# Antibody substitutions against a glutaredoxin family protein

The target is a glutaredoxin family protein from Ornithinibacillus, possibly a single domain of it.

Target sequence: MGQIEEDSFMDLQITVYISDNCKYCQRVLDMLNESNVRYEVKNVTQEKNFMKELQGQGIFGTPATYIHRNDHFILGLQTEKLKKVLNIK

Starting antibody Fv, numbered sequentially along each chain: VH: EVKLVESGGGLVQPGGSLRLACATSGFTLSDYTMSWVRQPPGKALEWLGFIQSKDFLYTTEYSASVKGRFTISRDNSQSSLYLQMNTLRAEDSATYYCARQPQFGDPYFEYWGQGTLVTVSA VL: DIVMTQSPSSLAVSAGEKVTMNCKSSQSLYNSKLGVNFLAWYQQKPGQSPKLLIYWASTRHSGVPDRFTGSGSGTDFALTISSVQAEDLAVYYCKQGHVPFTFGGGTKLEIK

Co-folded model of the target and the binder:
């Protein structure tokens, strides 16, 4: 239980909504993994409740990256926005 | 090259039915949310509804003006989008466009077809 | 449904002049979770299909000339053409992006 868990826990305030066979979803997840950012995955194709969560926000596509601390979504493959919000690179 | 081509417009009597088609090419239809939009001659654009991508299980939404009368469907193997119009009224006379939303479902129309004219008259 | 009101309904200007047209929504179009306004502008030239100009209120679509500028937030939006060209003769529509989507009535731009 190290000090690094606290920093990683702050980064785990991230949920990535994905769908089956989504190549851009994988690119977002790869970027997060390379940056040691913890995240939760919600697959909207496999779980209709996750689809309803996005639709209720006016979001009709994946990937959608939700940053809990900011209460903010980043849609699609917006890697520069993601890097800024997550303070990486 | 992305291309959308509407067809099936024509003259129809009030109370009649008509099926419009939108032939698509240059992209994989199942990956995109597709909309139908109409424009009566000399008037503003009106959104009619959409059918969502495979990721959202092809769910549909309709404007109140056509809900219950119009049905959007797709045939991904034919790369075609359809609008089935039932119980047509004079106020349904318009040019009908199909339109594609962006890959991530953002709420705007990147590509439009040329339109097909529907005239409903007694 | 969100009502979109455009003004003026028409205007005529000389080539090279600056024009601003307005779009007002009955409800805020700002989506705080996405940090954007769900507002787009379309251009429809005579006899043509609409073409996307601006999305998220102020982002120019690919290939749209720099003279087109979208601005505003919340309920009040504007499209500005800094130096009108002859080919800008069109009807301009705003559209809000909350389901059900709704368009404004249009602003017809004529070149004297």

All structures and effects on binding described here are computed predictions, not measurements.

## Heavy Phe104Tyr

Q: Should the heavy Phe104Tyr mutant be expected to bind worse than the starting design?

A: No, about the same. In CDR-H3, Phe104 rests against target Tyr24 and Gly76 and forms a main-chain hydrogen bond with target Gly61. Tyrosine keeps all three contacts and adds target Pro63. The site seems to accept the hydroxyl without rewarding it, and the starting design remains the working design.

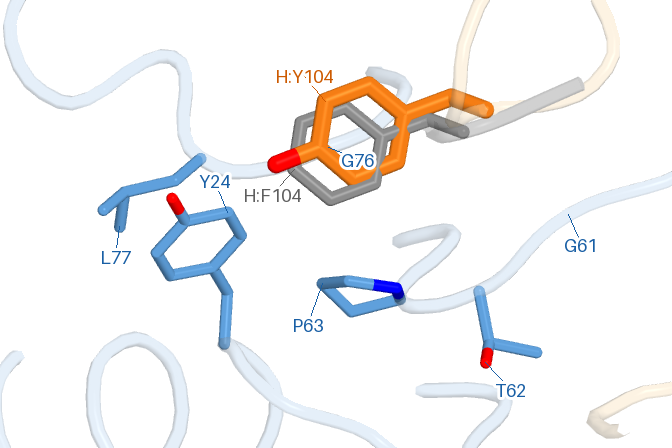
Heavy Phe104Tyr, with the old side chain in gray, the new one in orange and target residues, including Tyr24, Gly61, Pro63 and Gly76, in blue. The close-ups each come from a single predicted structure, whose polar contacts are dashed; the description keeps to bonds found in a majority of the models.

## Heavy Gln52Asn

Q: Would ordering heavy Gln52Asn give me a better predicted binder?

A: Yes, a better one. Gln52, in CDR-H2, only grazes target Gln55 and Phe60, and the shorter asparagine brushes Phe60 alone. No new contact explains the gain, though a smaller amide may sit more comfortably in this loop. Asn52 enters the working design.

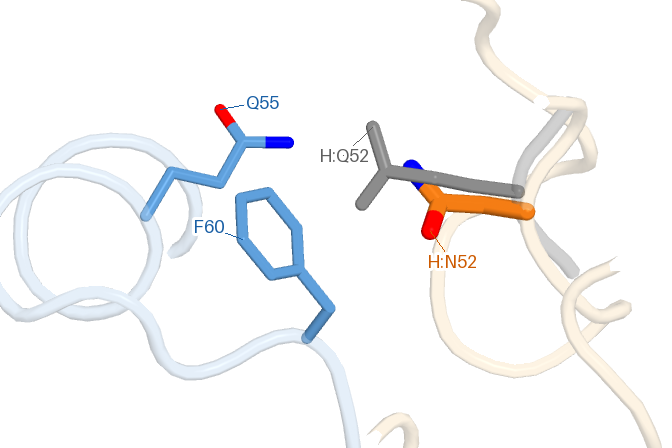
Heavy Gln52Asn beside target Gln55 and Phe60.

## Heavy Leu29Phe

Q: Is predicted binding impaired by heavy Leu29Phe?

A: No, it is preserved. Neither side chain at this CDR-H1 position makes lasting contact with the target, so the added ring has nothing there to grip. Leu29 stays.

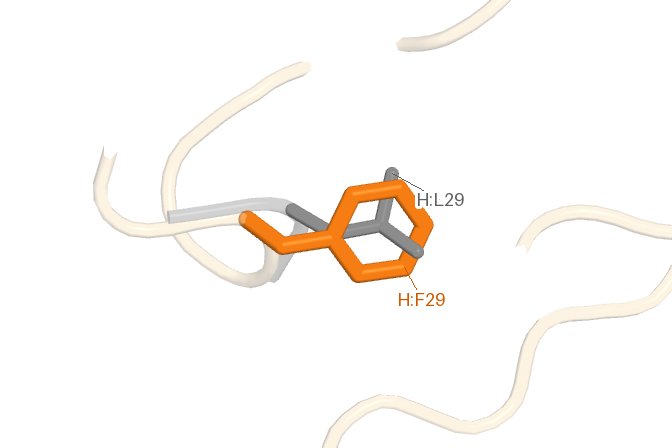
Heavy Leu29Phe, with no target residue near enough to draw.

## Light Lys33Leu

Q: Does light Lys33Leu improve the modelled fit to the target?

A: No, predicted binding worsens. Lys33, in CDR-L1, lies against target Gln57, Asp71 and Phe73 and forms a salt bridge with Asp71. Its backbone also hydrogen-bonds to the target strand at His72 and Phe73. Leucine retains the packing and both backbone bonds but cannot pair with the acid. The lost salt bridge is the likely cost, and Lys33 is kept.

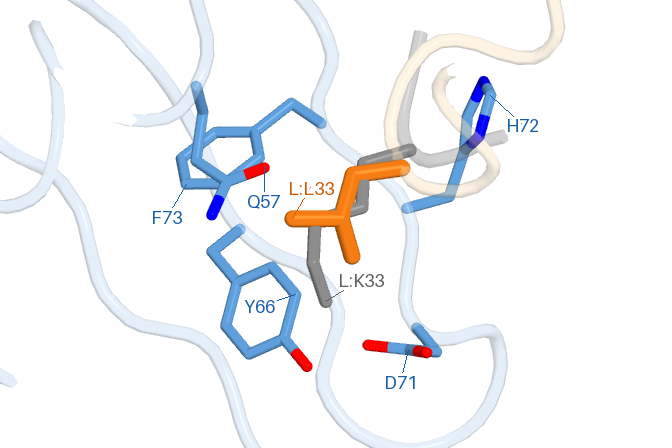
Light Lys33Leu among target Gln57, Asp71, His72 and Phe73.

## Light His98Tyr

Q: Is the light His98Tyr mutant predicted to bind more strongly than the working design?

A: No, it is about equivalent. Although position 98 belongs to CDR-L3, neither ring consistently reaches the target. The substitution is not carried forward.

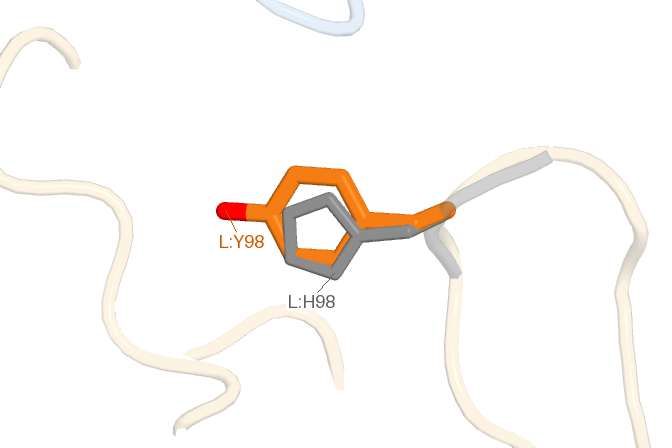
Light His98Tyr, with no target residue in close range.

## Light His61Ala

Q: After light His61Ala, does predicted binding go down?

A: No, it stays level. This CDR-L2 histidine has no stable target contact, and neither does alanine, so removing the ring appears to cost the interface nothing. The working design keeps His61.

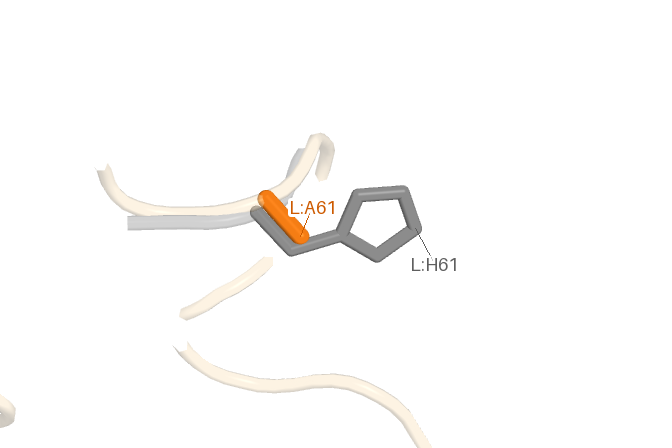
Light His61Ala, with no target residue close enough to show.

## Heavy Gln101Glu

Q: Should heavy Gln101Glu be expected to bind worse than the working design?

A: No, about the same. The substitution puts a negative charge in CDR-H3, but neither the amide nor the acid holds on to the target. Elsewhere, heavy Asp55 gains packing against target Ser19, with no evident benefit. Gln101 stays.

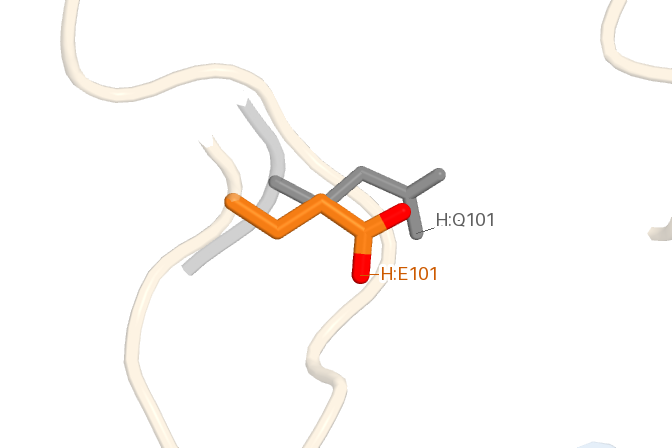
Heavy Gln101Glu, with no target residue near enough to appear.

## Heavy Asp106Glu

Q: Would heavy Asp106Glu give me a better predicted binder than I have now?

A: Yes, it would. Asp106, in CDR-H3, scarcely reaches Leu75 on a target strand, whereas glutamate packs against it. The charge is unchanged, so the extra methylene probably helps by supplying reach and nonpolar surface.

Other contacts shift too. Heavy Phe104 gains target Leu75 while light Leu34 loses it, heavy Leu57 meets target Lys48, and heavy Asp55 packs against target Ser19. These shifts may share in the gain. Glu106 joins Asn52 in the working design.

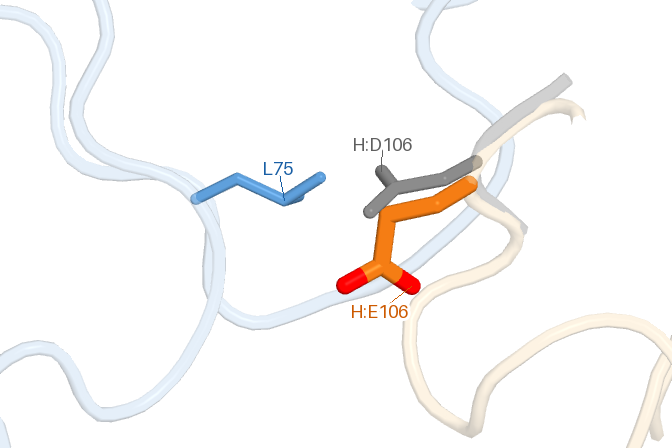
Heavy Asp106Glu next to target Leu75.

## Heavy Phe104Asn

Q: Is predicted binding impaired by heavy Phe104Asn?

A: Yes, severely. In the working design, the Phe104 ring touches target Tyr24, Pro63, Leu75 and Gly76. Asparagine keeps the main-chain bond to target Gly61 but loses all of that packing, which suggests that a small polar group cannot cover this largely nonpolar patch. Heavy Gln103 also loses its packing on target Tyr24, and light Leu34 trades target Phe73 for Leu75. Phe104 is retained.

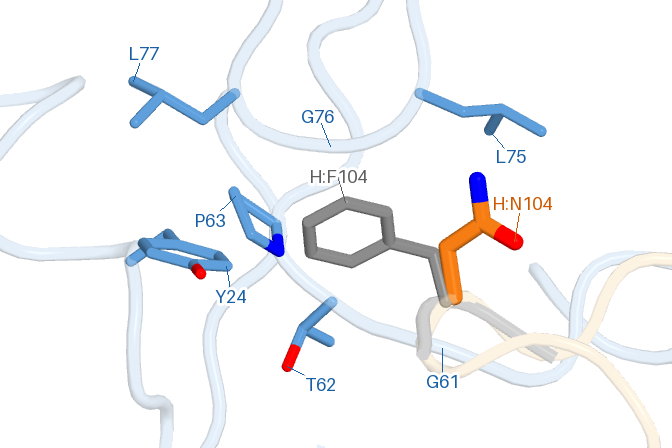
Heavy Phe104Asn with target Tyr24, Gly61, Pro63, Leu75 and Gly76.

## Light His61Ala

Q: With heavy Glu106 now present, does light His61Ala improve the modelled fit?

A: No, predicted binding is essentially unchanged. Position 61 still makes no lasting target contact with either side chain. Heavy Gln103 loses its packing against target Tyr24, apparently at little cost. His61 stays.

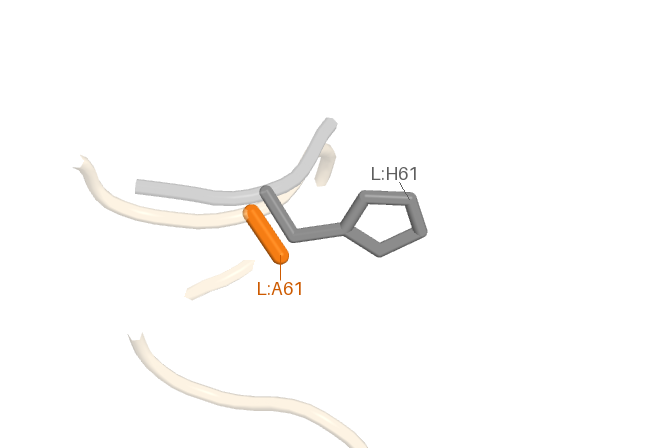
Light His61Ala, shown without target residues because none is close enough.

## Heavy Glu106Tyr

Q: Is heavy Glu106Tyr predicted to be a stronger binder than the working design?

A: No, a weaker one. Tyrosine still packs against target Leu75, and light Leu34 regains that residue. However, three heavy-chain packing contacts disappear: Leu57 with target Lys48, Gln103 with target Tyr24, and Phe104 with target Pro63. Touching Leu75 is evidently not enough. The rigid ring may disturb how the antibody sits, or the lost charge may matter. Glu106 is kept.

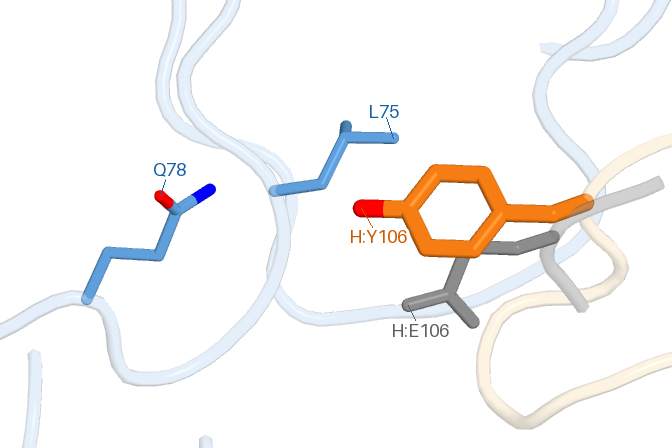
Heavy Glu106Tyr near target Leu75 and Gln78.

## Heavy Phe104Thr

Q: After heavy Phe104Thr, does predicted binding go down?

A: Yes, it falls sharply. Threonine touches only target Gly76, giving up target Tyr24, Pro63 and Leu75 along with the main-chain bond to Gly61. Light Leu34 picks up target Leu75, which does not compensate. Like asparagine, threonine seems too small and polar to replace the ring, so Phe104 remains.

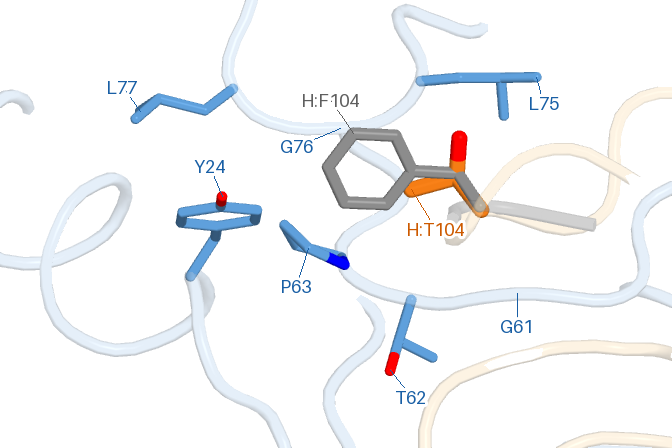
Heavy Phe104Thr with target Tyr24, Gly61, Pro63, Leu75 and Gly76.

## Heavy Thr59Ser

Q: Should heavy Thr59Ser be expected to bind worse than the working design?

A: No, about the same. Both residues at this CDR-H2 position merely skim Gln55 on a target helix, so threonine's methyl group appears to contribute little. Thr59 stays.

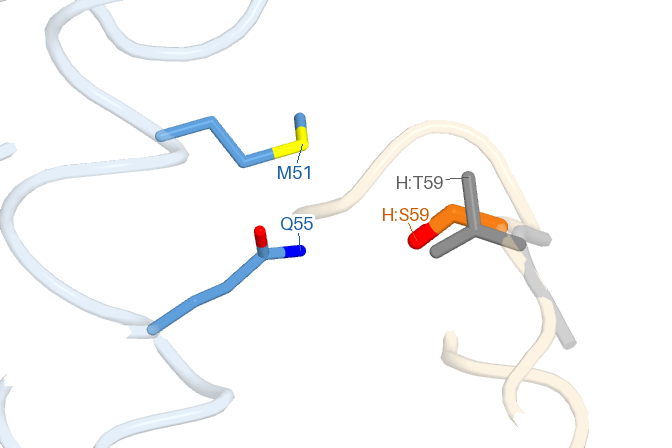
Heavy Thr59Ser near target Met51 and Gln55.

## Heavy Phe104Tyr

Q: With heavy Asn52 and Glu106 in place, would heavy Phe104Tyr give me a better predicted binder?

A: No, a comparable one. Tyrosine keeps target Tyr24, Leu75, Gly76 and the Gly61 bond. It loses target Pro63 but adds a hydrogen bond to the backbone of target Leu77. Meanwhile, the heavy Lys54 backbone gains a bond to target Asn21, and heavy Gln103 stops packing against target Tyr24.

Across the four residues tried at position 104, an aromatic ring seems to be what counts, and an extra hydrogen bond brings no net gain. Phe104 stays.

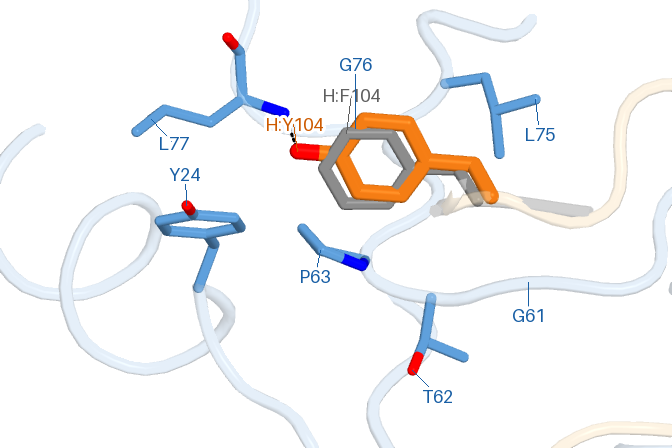
Heavy Phe104Tyr with target Tyr24, Gly61, Pro63, Leu75, Gly76 and Leu77.

## Heavy Phe50Tyr

Q: Is predicted binding impaired by heavy Phe50Tyr?

A: Yes, it is impaired. Either ring at this CDR-H2 position packs against Phe60 in a target loop. With tyrosine, however, heavy Phe56 loses target Ile59 and heavy Leu57 loses target Thr45. The hydroxyl gains no hydrogen bond to the target and may nudge the CDR out of place. Phe50 is kept.

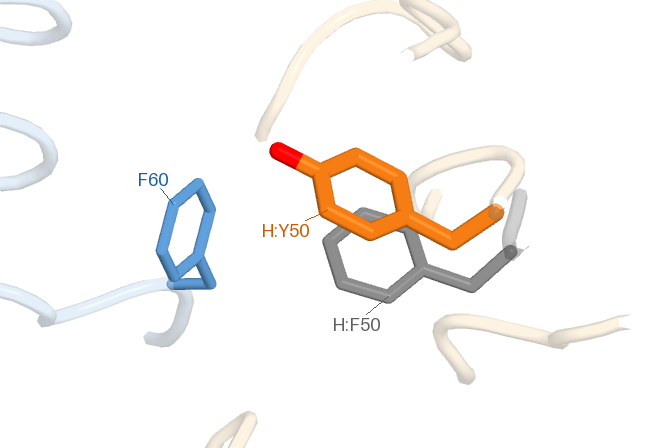
Heavy Phe50Tyr against target Phe60.

## The resulting design

The best design carries heavy Gln52Asn/Asp106Glu. It is predicted to bind far better than the starting antibody, and its interface is modelled with confidence.

Final sequence: VH: EVKLVESGGGLVQPGGSLRLACATSGFTLSDYTMSWVRQPPGKALEWLGFINSKDFLYTTEYSASVKGRFTISRDNSQSSLYLQMNTLRAEDSATYYCARQPQFGEPYFEYWGQGTLVTVSA VL: DIVMTQSPSSLAVSAGEKVTMNCKSSQSLYNSKLGVNFLAWYQQKPGQSPKLLIYWASTRHSGVPDRFTGSGSGTDFALTISSVQAEDLAVYYCKQGHVPFTFGGGTKLEIK

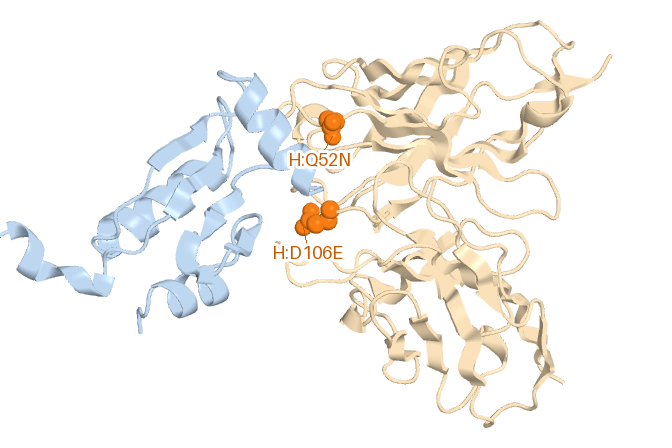
The whole final complex, with the target in pale blue, the antibody in pale orange and the side chains that differ from the start as orange spheres.

## What this target wants from a binder

The predictions favor an aromatic ring at heavy 104, either phenylalanine or tyrosine, covering the patch around target Tyr24, Leu75 and Gly76 while its backbone bonds to target Gly61. Beside target Leu75, heavy 106 does better as glutamate than as aspartate or tyrosine. Light 33 favors lysine, probably for its salt bridge to target Asp71. In CDR-H2, the preferences are phenylalanine at heavy 50, against target Phe60, and asparagine over glutamine at heavy 52.

Other modelled contacts are not tested by substitution. Heavy Phe56 and Leu57 lay nonpolar side chains on the target helix around Met51, light Leu34 meets target Ile59 and Phe73, and light Val99 meets target Phe60. Hydrogen bonds link heavy Asp55 to target Ser19 and Thr62, heavy Gln103 to target Tyr24, and light Asn31 to the backbone of target Gln57.

The predictions argue most strongly against small polar residues at heavy 104, and also against leucine at light 33 and tyrosine at heavy 50 or 106. The substitutions tried at heavy 29, 59 and 101 and light 61 and 98, which have little or no target contact, make little predicted difference.